# A minibinder against ribosomal protein eL38 of Theileria parva

## The starting design

The starting design was a helical minibinder of 88 residues, modelled against eL38, a protein of the large ribosomal subunit of Theileria parva. All structures and binding changes described here were computed predictions, not measurements.

Target sequence: MPKELKELKDYLSVLKRPDARSVVVYKKKSKGGLLSTKFKVRCSRYLYTFSVPNQVKAAKVEATIPSHLEKKVITNKKN

Starting binder sequence: SSEAEKAGLIPEISKILDGIVAIVAEKAPGVAKQAKGLADLIVDVAEEKDVSKARTARRKAGELLAKVPEPPKKVVKEMMDLIIEIAS

Co-folded model of the target and the binder:
């Protein structure tokens, strides 16, 4: 069952967990051209989702992902 | 005023964090980008929060620069812990 993370502190706490396995960086481009980014952290029990609508902040958040975690970047475009 | 004090603290925090990132980049180039991202996020959070959190950020960043732990992964961990603390 997915769980929504509301704050940066919660995302970083989950990212530090020993059971964190991978991060999917999901980028979605809306009709208005705005790019929203979701960071999906897979742990043993749950998939945690942290949404970052600001593109500049999302780039900083993406940089925080440790190199030892598997990272996948997925971009979905809507016309 | 507390707004003026915070405005003065932000450049100091940024300067200290730049020093930490430089040390990380020298010792462990593979994690330099991560350290820079974390440094930028610390500054952003300090700007968003009250002066009390900015003071904490200044003090803890200064302590980290003064006693940079080894290995560089511990520096990254300390930077993550700092964000978690000031964002509370």
């Amino acid at each position: 069952m997915p769980k929504e993370l509301k704050e940066l502190k919660d995302y970083l706490s989950v990212l530090k967990r020993p059971d964190a396995r991978s991060v999917v960086v999901y980028k979605k481009k809306s009709k208005g051209g705005l790019l929203s980014t979701k960071f999906k952290v897979r742990c043993s029990r749950y998939l945690y989702t942290f949404s970052v609508p600001n593109q500049v902040k999302a780039a900083k958040v993406e940089a925080t992902i440790p190199s030892h975690l598997e990272k996948k970047v997925i971009t979905n475009k809507k016309n | 005023s507390s707004e003026a004090e915070k405005a003065g603290l932000i450049p100091e925090i940024s300067k200290i964090l730049d020093g930490i990132v430089a040390i990380v980049a020298e010792k462990a180039p593979g994690v330099a980008k991560q350290a820079k991202g974390l440094a930028d996020l610390i500054v952003d959070v300090a700007e968003e929060k009250d002066v009390s959190k900015a003071r904490t950020a200044r003090r803890k960043a200064g302590e980290l620069l003064a006693k940079v732990p080894e290995p560089p992964k511990k520096v990254v961990k300390e930077m993550m812990d700092l964000i978690i603390e000031i964002a509370s």

The binder lay on the target with its second and fourth helices. From helix 2, Gln34 and Leu38 rested against target Thr64, and Gln34 also hydrogen-bonded to its backbone. Binder Leu41 met target Leu8, Lys60 and Val61. The same lysine lay against binder Asp40 and formed a salt bridge with binder Asp44.

From helix 4, Met80 leaned on target Lys16, while Asp81 paired with its charge. Farther along that helix, Ile83, Ile84 and Ala87 together covered target Leu8, Lys9 and Leu12.

Each trial made replacements in the best binder so far, called the parent, and was judged against it.

## Trial 1: Gln34→Ile, Ile83→Leu and Ala87→Tyr

With these replacements in place, the target was predicted to be engaged far worse than by the parent. Isoleucine could not reproduce the side-chain hydrogen bond from Gln34 to target Thr64, and tyrosine put a large ring where alanine had met target Lys9. Either might have hurt, but the variant could not be placed reliably on the target.

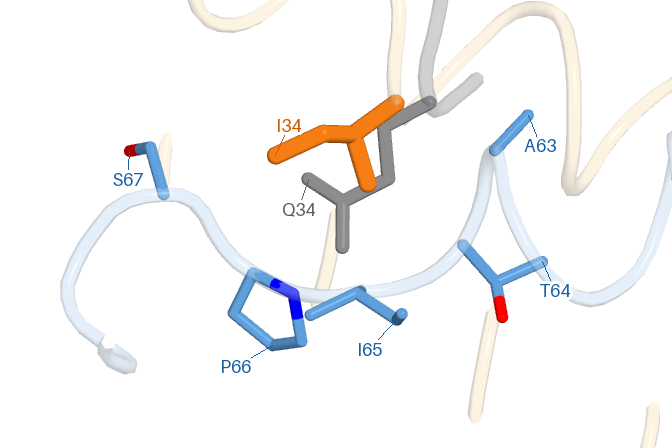
Gln34→Ile is shown with the old side chain in gray, the new one in orange and target residues Ala63 to Ser67 in blue. Throughout, dashed lines are the polar contacts of just the one model drawn; the description keeps to bonds found in a majority of the models.

## Trial 2: Ala22→Lys and Lys77→Asp

Recognition of the target was expected to continue essentially unaltered with this pair, and the parent was kept. Position 22, in helix 1, made no lasting contact in either form. Position 77, in helix 4, only grazed target Lys16, which may explain why reversing its charge achieved so little. Binder Lys33 gained a contact with target Ala63, without evident benefit.

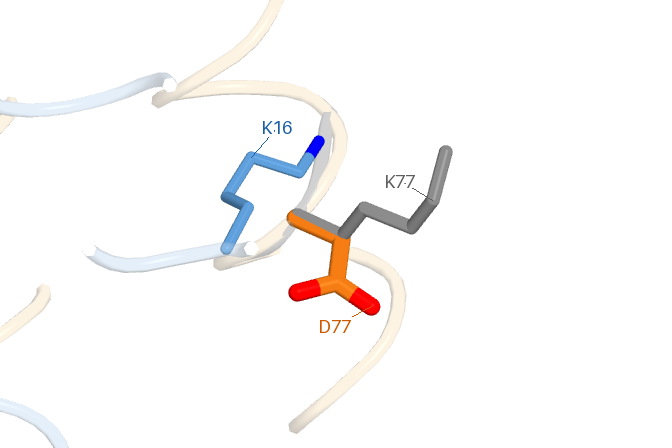
Lys77→Asp is shown beside target Lys16.

## Trial 3: Pro69→Ala, Met80→Tyr and Ala87→Leu

The computed effect of this set on binding was strongly unfavorable. Pro69 had occupied a loop clear of the target, whereas Met80 and Ala87 had touched target Lys16 and Lys9, respectively. A looser loop or greater bulk at the interface could have been responsible, but no dependable model of the complex emerged to distinguish them.

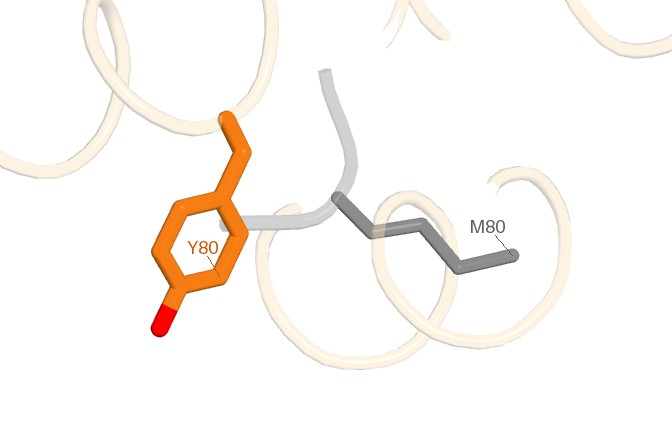
Met80→Tyr is shown with the old binder laid onto the new pose and no target residue near enough to draw.

## Trial 4: Gly37→Ala, Leu38→Asn and Met80→Tyr

This variant was expected to hold the target far more weakly than the parent. Its position on the target was uncertain. Gly37 of helix 2 had skimmed target Lys60 and Ala63, so even an added methyl group might have crowded the surface. However, the side chains facing target Thr64 and Lys16 changed too, and the loss could not be apportioned.

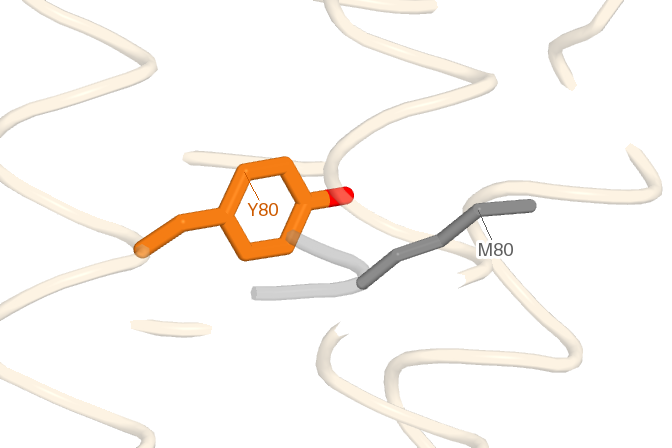
Met80→Tyr appears with the old binder superimposed on the new pose, out of drawing range of any target residue.

## Trial 5: Leu38→Asn, Glu63→Arg and Met80→Tyr

Predicted binding improved relative to the parent, and all three replacements were carried forward. Where methionine had met only target Lys16, Tyr80 lay against both Leu12 and Lys16 and hydrogen-bonded to the Leu12 backbone. Tyrosine suits such a site because its ring can cover a leucine and the hydrocarbon stem of a lysine while its hydroxyl reaches a polar group.

Asn38 kept only a light touch on target Thr64, and position 63, in the binder's helix 3, remained outside the interface. Elsewhere, binder Asp44 settled against target Lys60, binder Glu48 gained a salt bridge to target Lys57, and binder Ile83 lost target Leu8. Tyr80 was the most plausible source of the gain, although it was not isolated. Trial 4 had also contained Asn38 and Tyr80, so the contrast pointed to harm from Ala37, help from Arg63, or both.

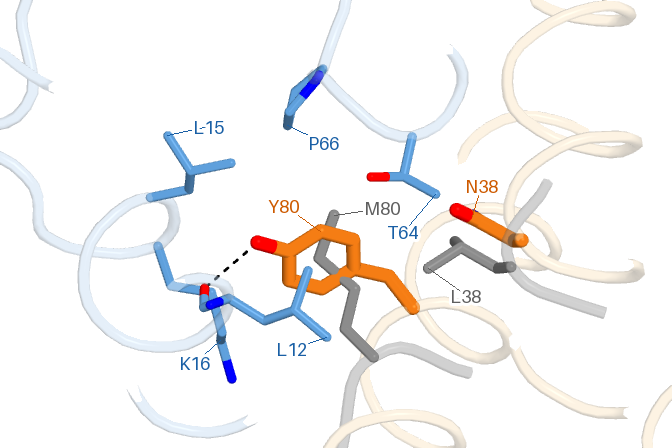
Met80→Tyr and Leu38→Asn are shown with target Leu12, Leu15, Lys16, Thr64 and Pro66.

## Trial 6: Gly37→Glu and Ile83→Met

These replacements greatly diminished predicted affinity, leaving no well-defined binding arrangement. Gly37 had sat close to target Lys60, Ala63 and Thr64, and glutamate may have needed more room than was available, despite the nearby positive charge. Methionine also substituted a more flexible chain for the isoleucine on target Leu12.

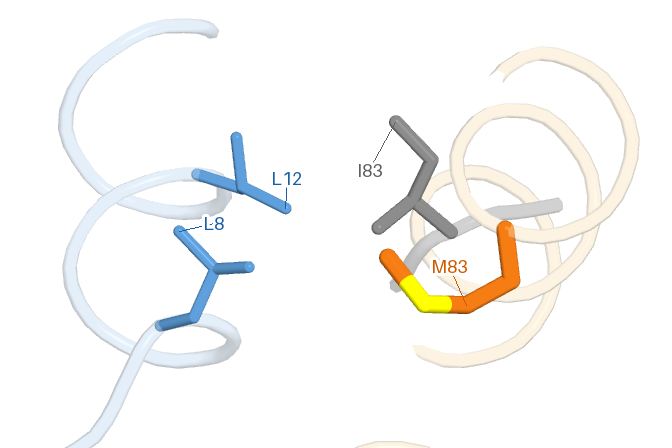
Ile83→Met is shown near target Leu8 and Leu12.

## Trial 7: Asn38→Leu and Tyr80→Met

With these two original residues restored, modelled engagement was far worse than for the parent, and the binder could not be docked with confidence. Methionine lacked the ring and hydroxyl that had engaged target Leu12. Since Arg63 remained, it was evidently insufficient alone, and the gain in trial 5 depended on Tyr80, Asn38 or both.

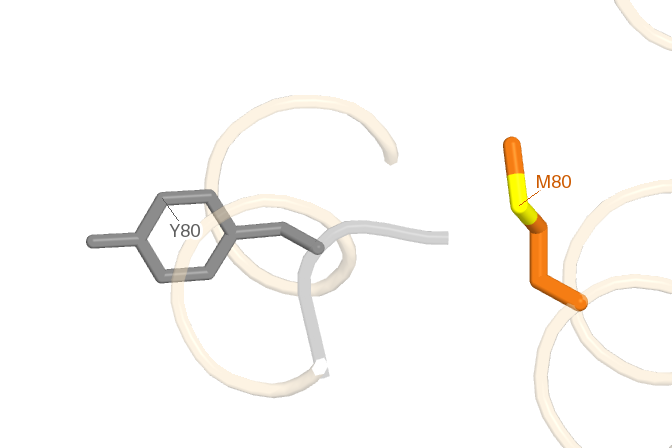
Tyr80→Met is shown with the old binder overlaid on the new pose and no target residue close enough to appear.

## Trial 8: Asp81→Tyr, Ile84→Tyr and Ser88→Asp

Recognition was predicted to deteriorate sharply with these changes. They removed the acid that had paired with target Lys16 and put a broad ring where Ile84 had fitted against target Leu12 and Lys16. The terminal Ser88 had only brushed target Lys9. Lost charge pairing and crowding were both plausible causes, though no trustworthy complex was available for inspection.

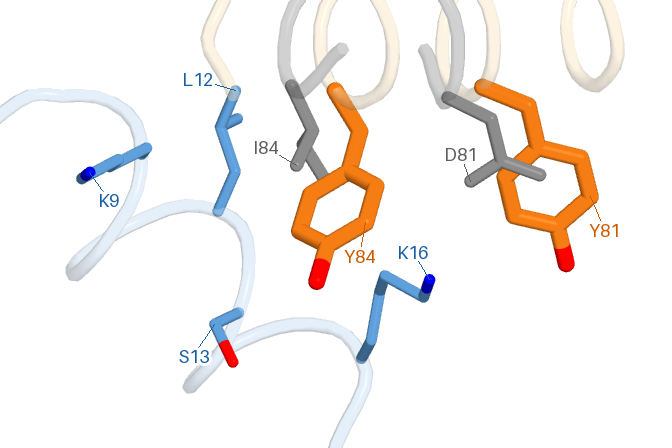
Ile84→Tyr and Asp81→Tyr are shown with target Lys9, Leu12, Ser13 and Lys16.

## Trial 9: Tyr80→Asp, Asp81→Tyr and Ser88→Tyr

The prediction for this combination was highly unfavorable, and no settled orientation was found. The ring and the acid on helix 4 had traded places, while another ring was added at the chain end. Aspartate was probably too short and polar to cover target Leu12, and Tyr81 could not form a salt bridge with target Lys16.

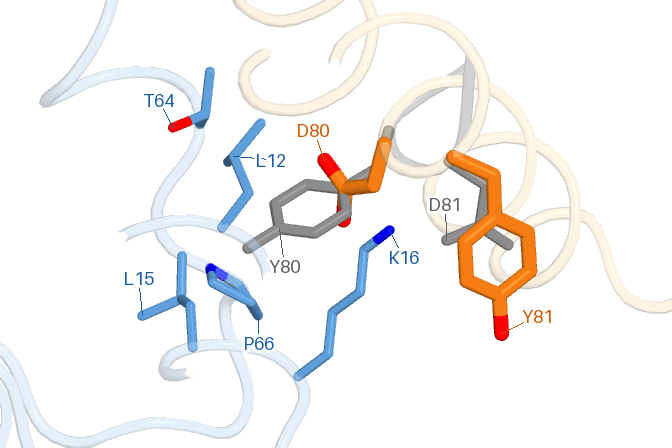
Tyr80→Asp and Asp81→Tyr are shown with target Leu12, Leu15, Lys16, Thr64 and Pro66.

## Trial 10: Lys74→Ala, Lys77→Ser and Tyr80→Met

With this set adopted, the target was expected to be held more weakly. Met80 touched target Leu12, Lys16 and Pro66 but offered no hydrogen bond to the Leu12 backbone. Ser77 formed hydrogen bonds with target Lys16, where Lys77 had made no stable contact, and position 74 stayed off the target. The new bonding apparently did not make up for the loss of tyrosine.

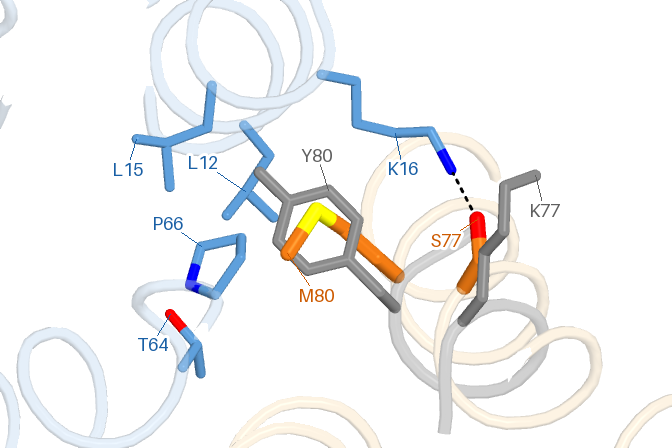
Tyr80→Met and Lys77→Ser are shown among target Leu12, Leu15, Lys16, Thr64 and Pro66.

## Trial 11: Asp50→Pro and Tyr80→Glu

Computed binding was much weakened relative to the parent, and the new contacts could not be established. Asp50 had been a loop residue with no regular partner on the target. Glutamate at position 80 might have seemed a match for target Lys16, but it brought a charge to the nonpolar surface of target Leu12 and could not normally donate a hydrogen bond as tyrosine does.

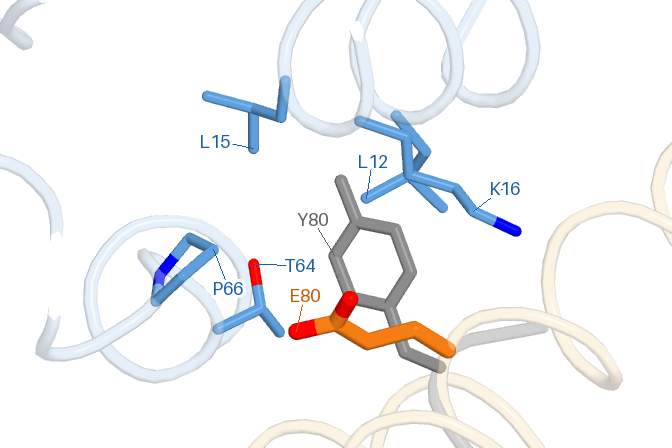
Tyr80→Glu is shown with target Leu12, Leu15, Lys16, Thr64 and Pro66.

## Trial 12: Ala4→Glu, Ser14→Lys and Tyr80→Glu

This combination appeared to diminish modelled affinity severely, again without a credible bound arrangement. Ala4 and Ser14, both in helix 1, had lain outside the interface. Glu80 had now fared badly with different companions, which suggested that charge complementarity could not stand in for the tyrosine's contacts.

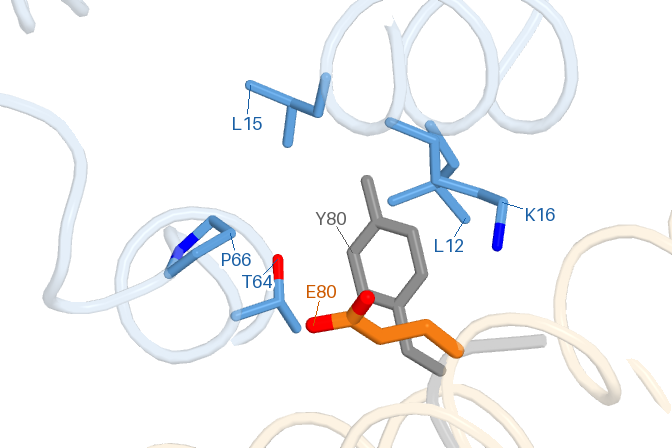
Tyr80→Glu is seen against target residues including Leu12, Leu15 and Lys16.

## Trial 13: Asp50→Pro and Leu65→Lys

With this pair in place, the target was predicted to be engaged slightly better, and the variant became the parent. Neither loop position 50 nor position 65 in helix 3 made sustained contact before or afterward, so the contacts did not explain the gain. The tolerance of Pro50 here did add to the suspicion of Glu80 in trial 11.

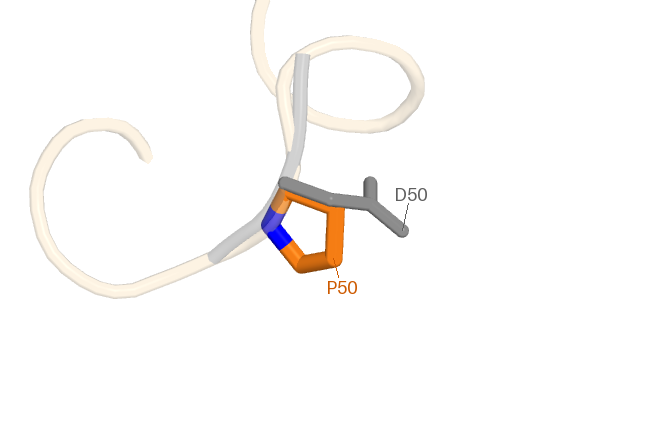
Asp50→Pro is shown with no target residue close enough to draw.

## Trial 14: Lys73→Glu and Tyr80→Met

Recognition was expected to deteriorate with these replacements. Position 73, in helix 4, had no steady partner in either form. Met80 still lay against target Leu12 and Lys16, but the backbone hydrogen bond was gone, a likely contributor to the decline. Elsewhere, binder Gln34 gained target Pro66, binder Lys33 lost target Ala63, and binder Lys77 no longer sat near the like charge of target Lys16.

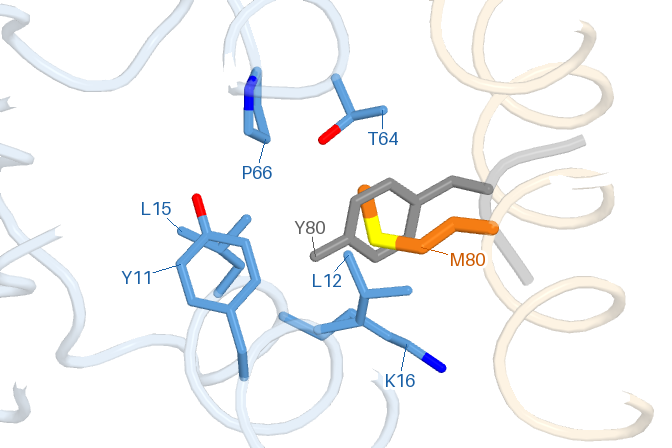
Tyr80→Met is shown with target Tyr11, Leu12, Leu15, Lys16, Thr64 and Pro66.

## Trial 15: Lys74→Ala and Tyr80→Met

The computed verdict on this pair was strongly unfavorable. Met80 reached target Leu12, Lys16 and Pro66 without the tyrosine's hydrogen bond, and position 74 remained clear of the target. Binder Gln34 gained target Pro66, while binder Asp44 lost its close packing with target Lys60. The smaller decline in trial 10 might have reflected help from Ser77, although the parents also differed.

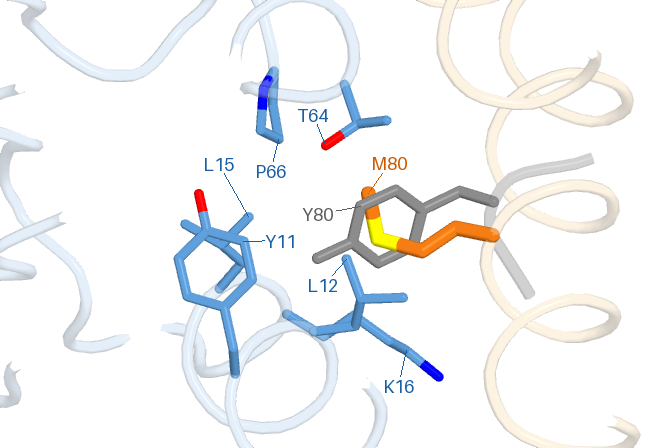
Tyr80→Met is seen beside target residues including Leu12, Lys16 and Pro66.

## Trial 16: Gln34→Leu and Ile84→Val

The target was predicted to be held far more weakly by this variant, whose placement was unreliable. Leucine removed the polar amide beside target Thr64, and valine shortened the side chain spanning target Leu12 and Lys16. Either could have loosened the fit.

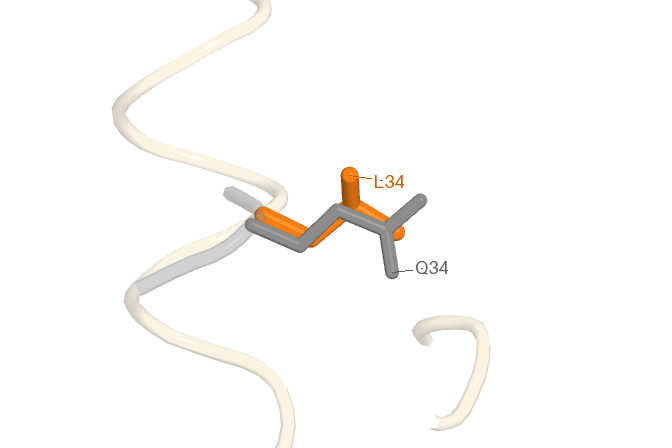
Gln34→Leu is shown with the old binder laid onto the new pose and no target residue within drawing range.

## Trial 17: Lys33→Leu and Gln34→Leu

Predicted binding fell far below that of the parent, and no convincing complex formed. Lys33 had rested on target Ala63 near the like charge of target Lys71, but any relief of repulsion did not rescue the variant. As in trials 1 and 16, an aliphatic residue at position 34 accompanied a large loss. This suggested a preference for glutamine beside target Thr64, although it was never replaced alone.

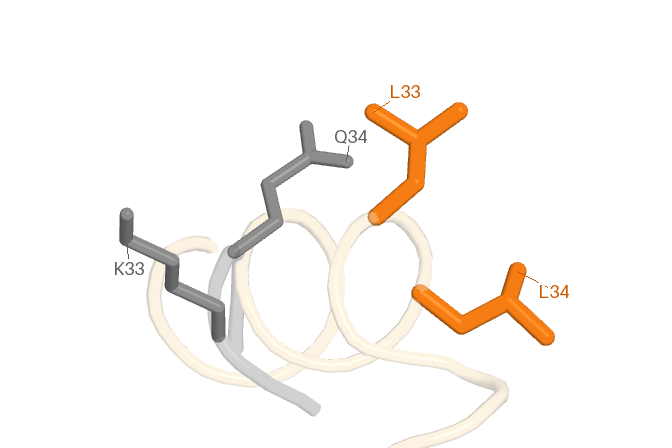
Gln34→Leu and Lys33→Leu are shown with the old binder superimposed on the new pose and no target residue near enough to draw.

## Trial 18: Leu41→Val and Ile83→Leu

These replacements seemed to enhance predicted affinity slightly, and both were kept. Leu41 had touched target Leu8, Val61 and Thr64, whereas the smaller Val41 met Lys60 and Thr64. Leu83 preserved the contact with target Leu12. Binder Ala87 came against target Lys9, and binder Lys77 was no longer close to target Lys16. A small resettling of the helices could have accounted for the gain, but neither replacement could be credited separately.

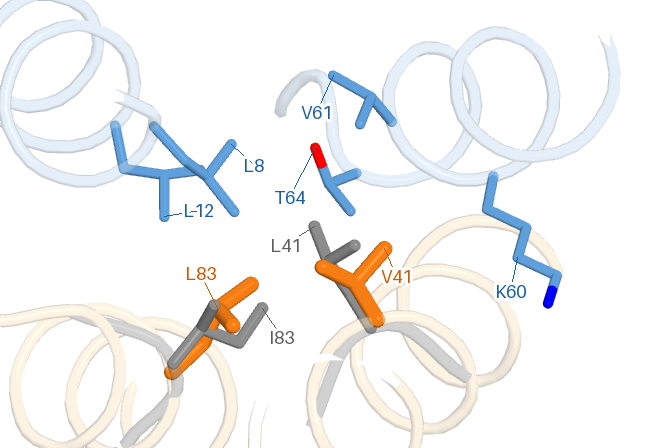
Leu41→Val and Ile83→Leu are shown with target Leu8, Leu12, Lys60, Val61 and Thr64.

## The final design

The best design came from trial 18 and carried Leu38→Asn, Leu41→Val, Asp50→Pro, Glu63→Arg, Leu65→Lys, Met80→Tyr and Ile83→Leu. Its predicted binding was far better than that of the starting design, and its interface was modelled with moderate confidence.

Final binder sequence: SSEAEKAGLIPEISKILDGIVAIVAEKAPGVAKQAKGNADVIVDVAEEKPVSKARTARRKAGRLKAKVPEPPKKVVKEMYDLLIEIAS

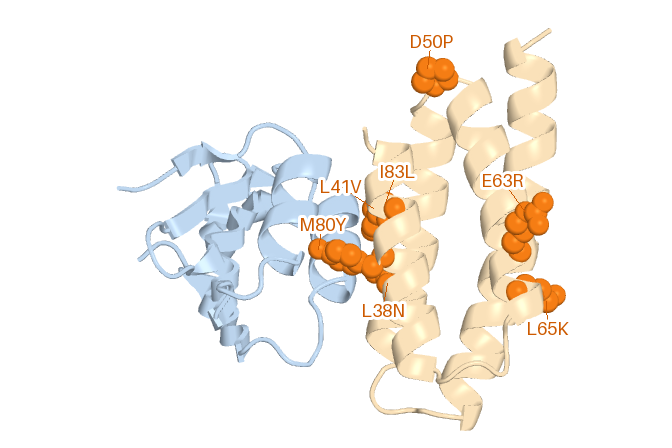
The whole final complex is shown with the target in pale blue, the binder in pale orange and the side chains that differ from the start as orange spheres.

## What the target wants from a binder

On helix 4, the predictions favored tyrosine at position 80, covering target Leu12 and Lys16 and hydrogen-bonding to the Leu12 backbone. It did not guarantee a good outcome, but every variant that exchanged it for methionine or an acid did worse. Around it, the preferred designs kept Asp81 paired with target Lys16, medium-sized aliphatic residues at 83 and 84 over target Leu12, and a small Ala87 against target Lys9.

On helix 2, they favored glutamine at 34 beside target Thr64, glycine at 37, asparagine at 38, a compact nonpolar residue at 41, and aspartates at 40 and 44 around target Lys60. Those aspartates were never varied, so their case rested on contacts alone.

The predictions argued against aliphatic residues at binder position 34, an added side chain at 37, negative charge at 80, and extra bulk at 81, 84 or 87. Because every trial combined replacements, each of these preferences remained an inference.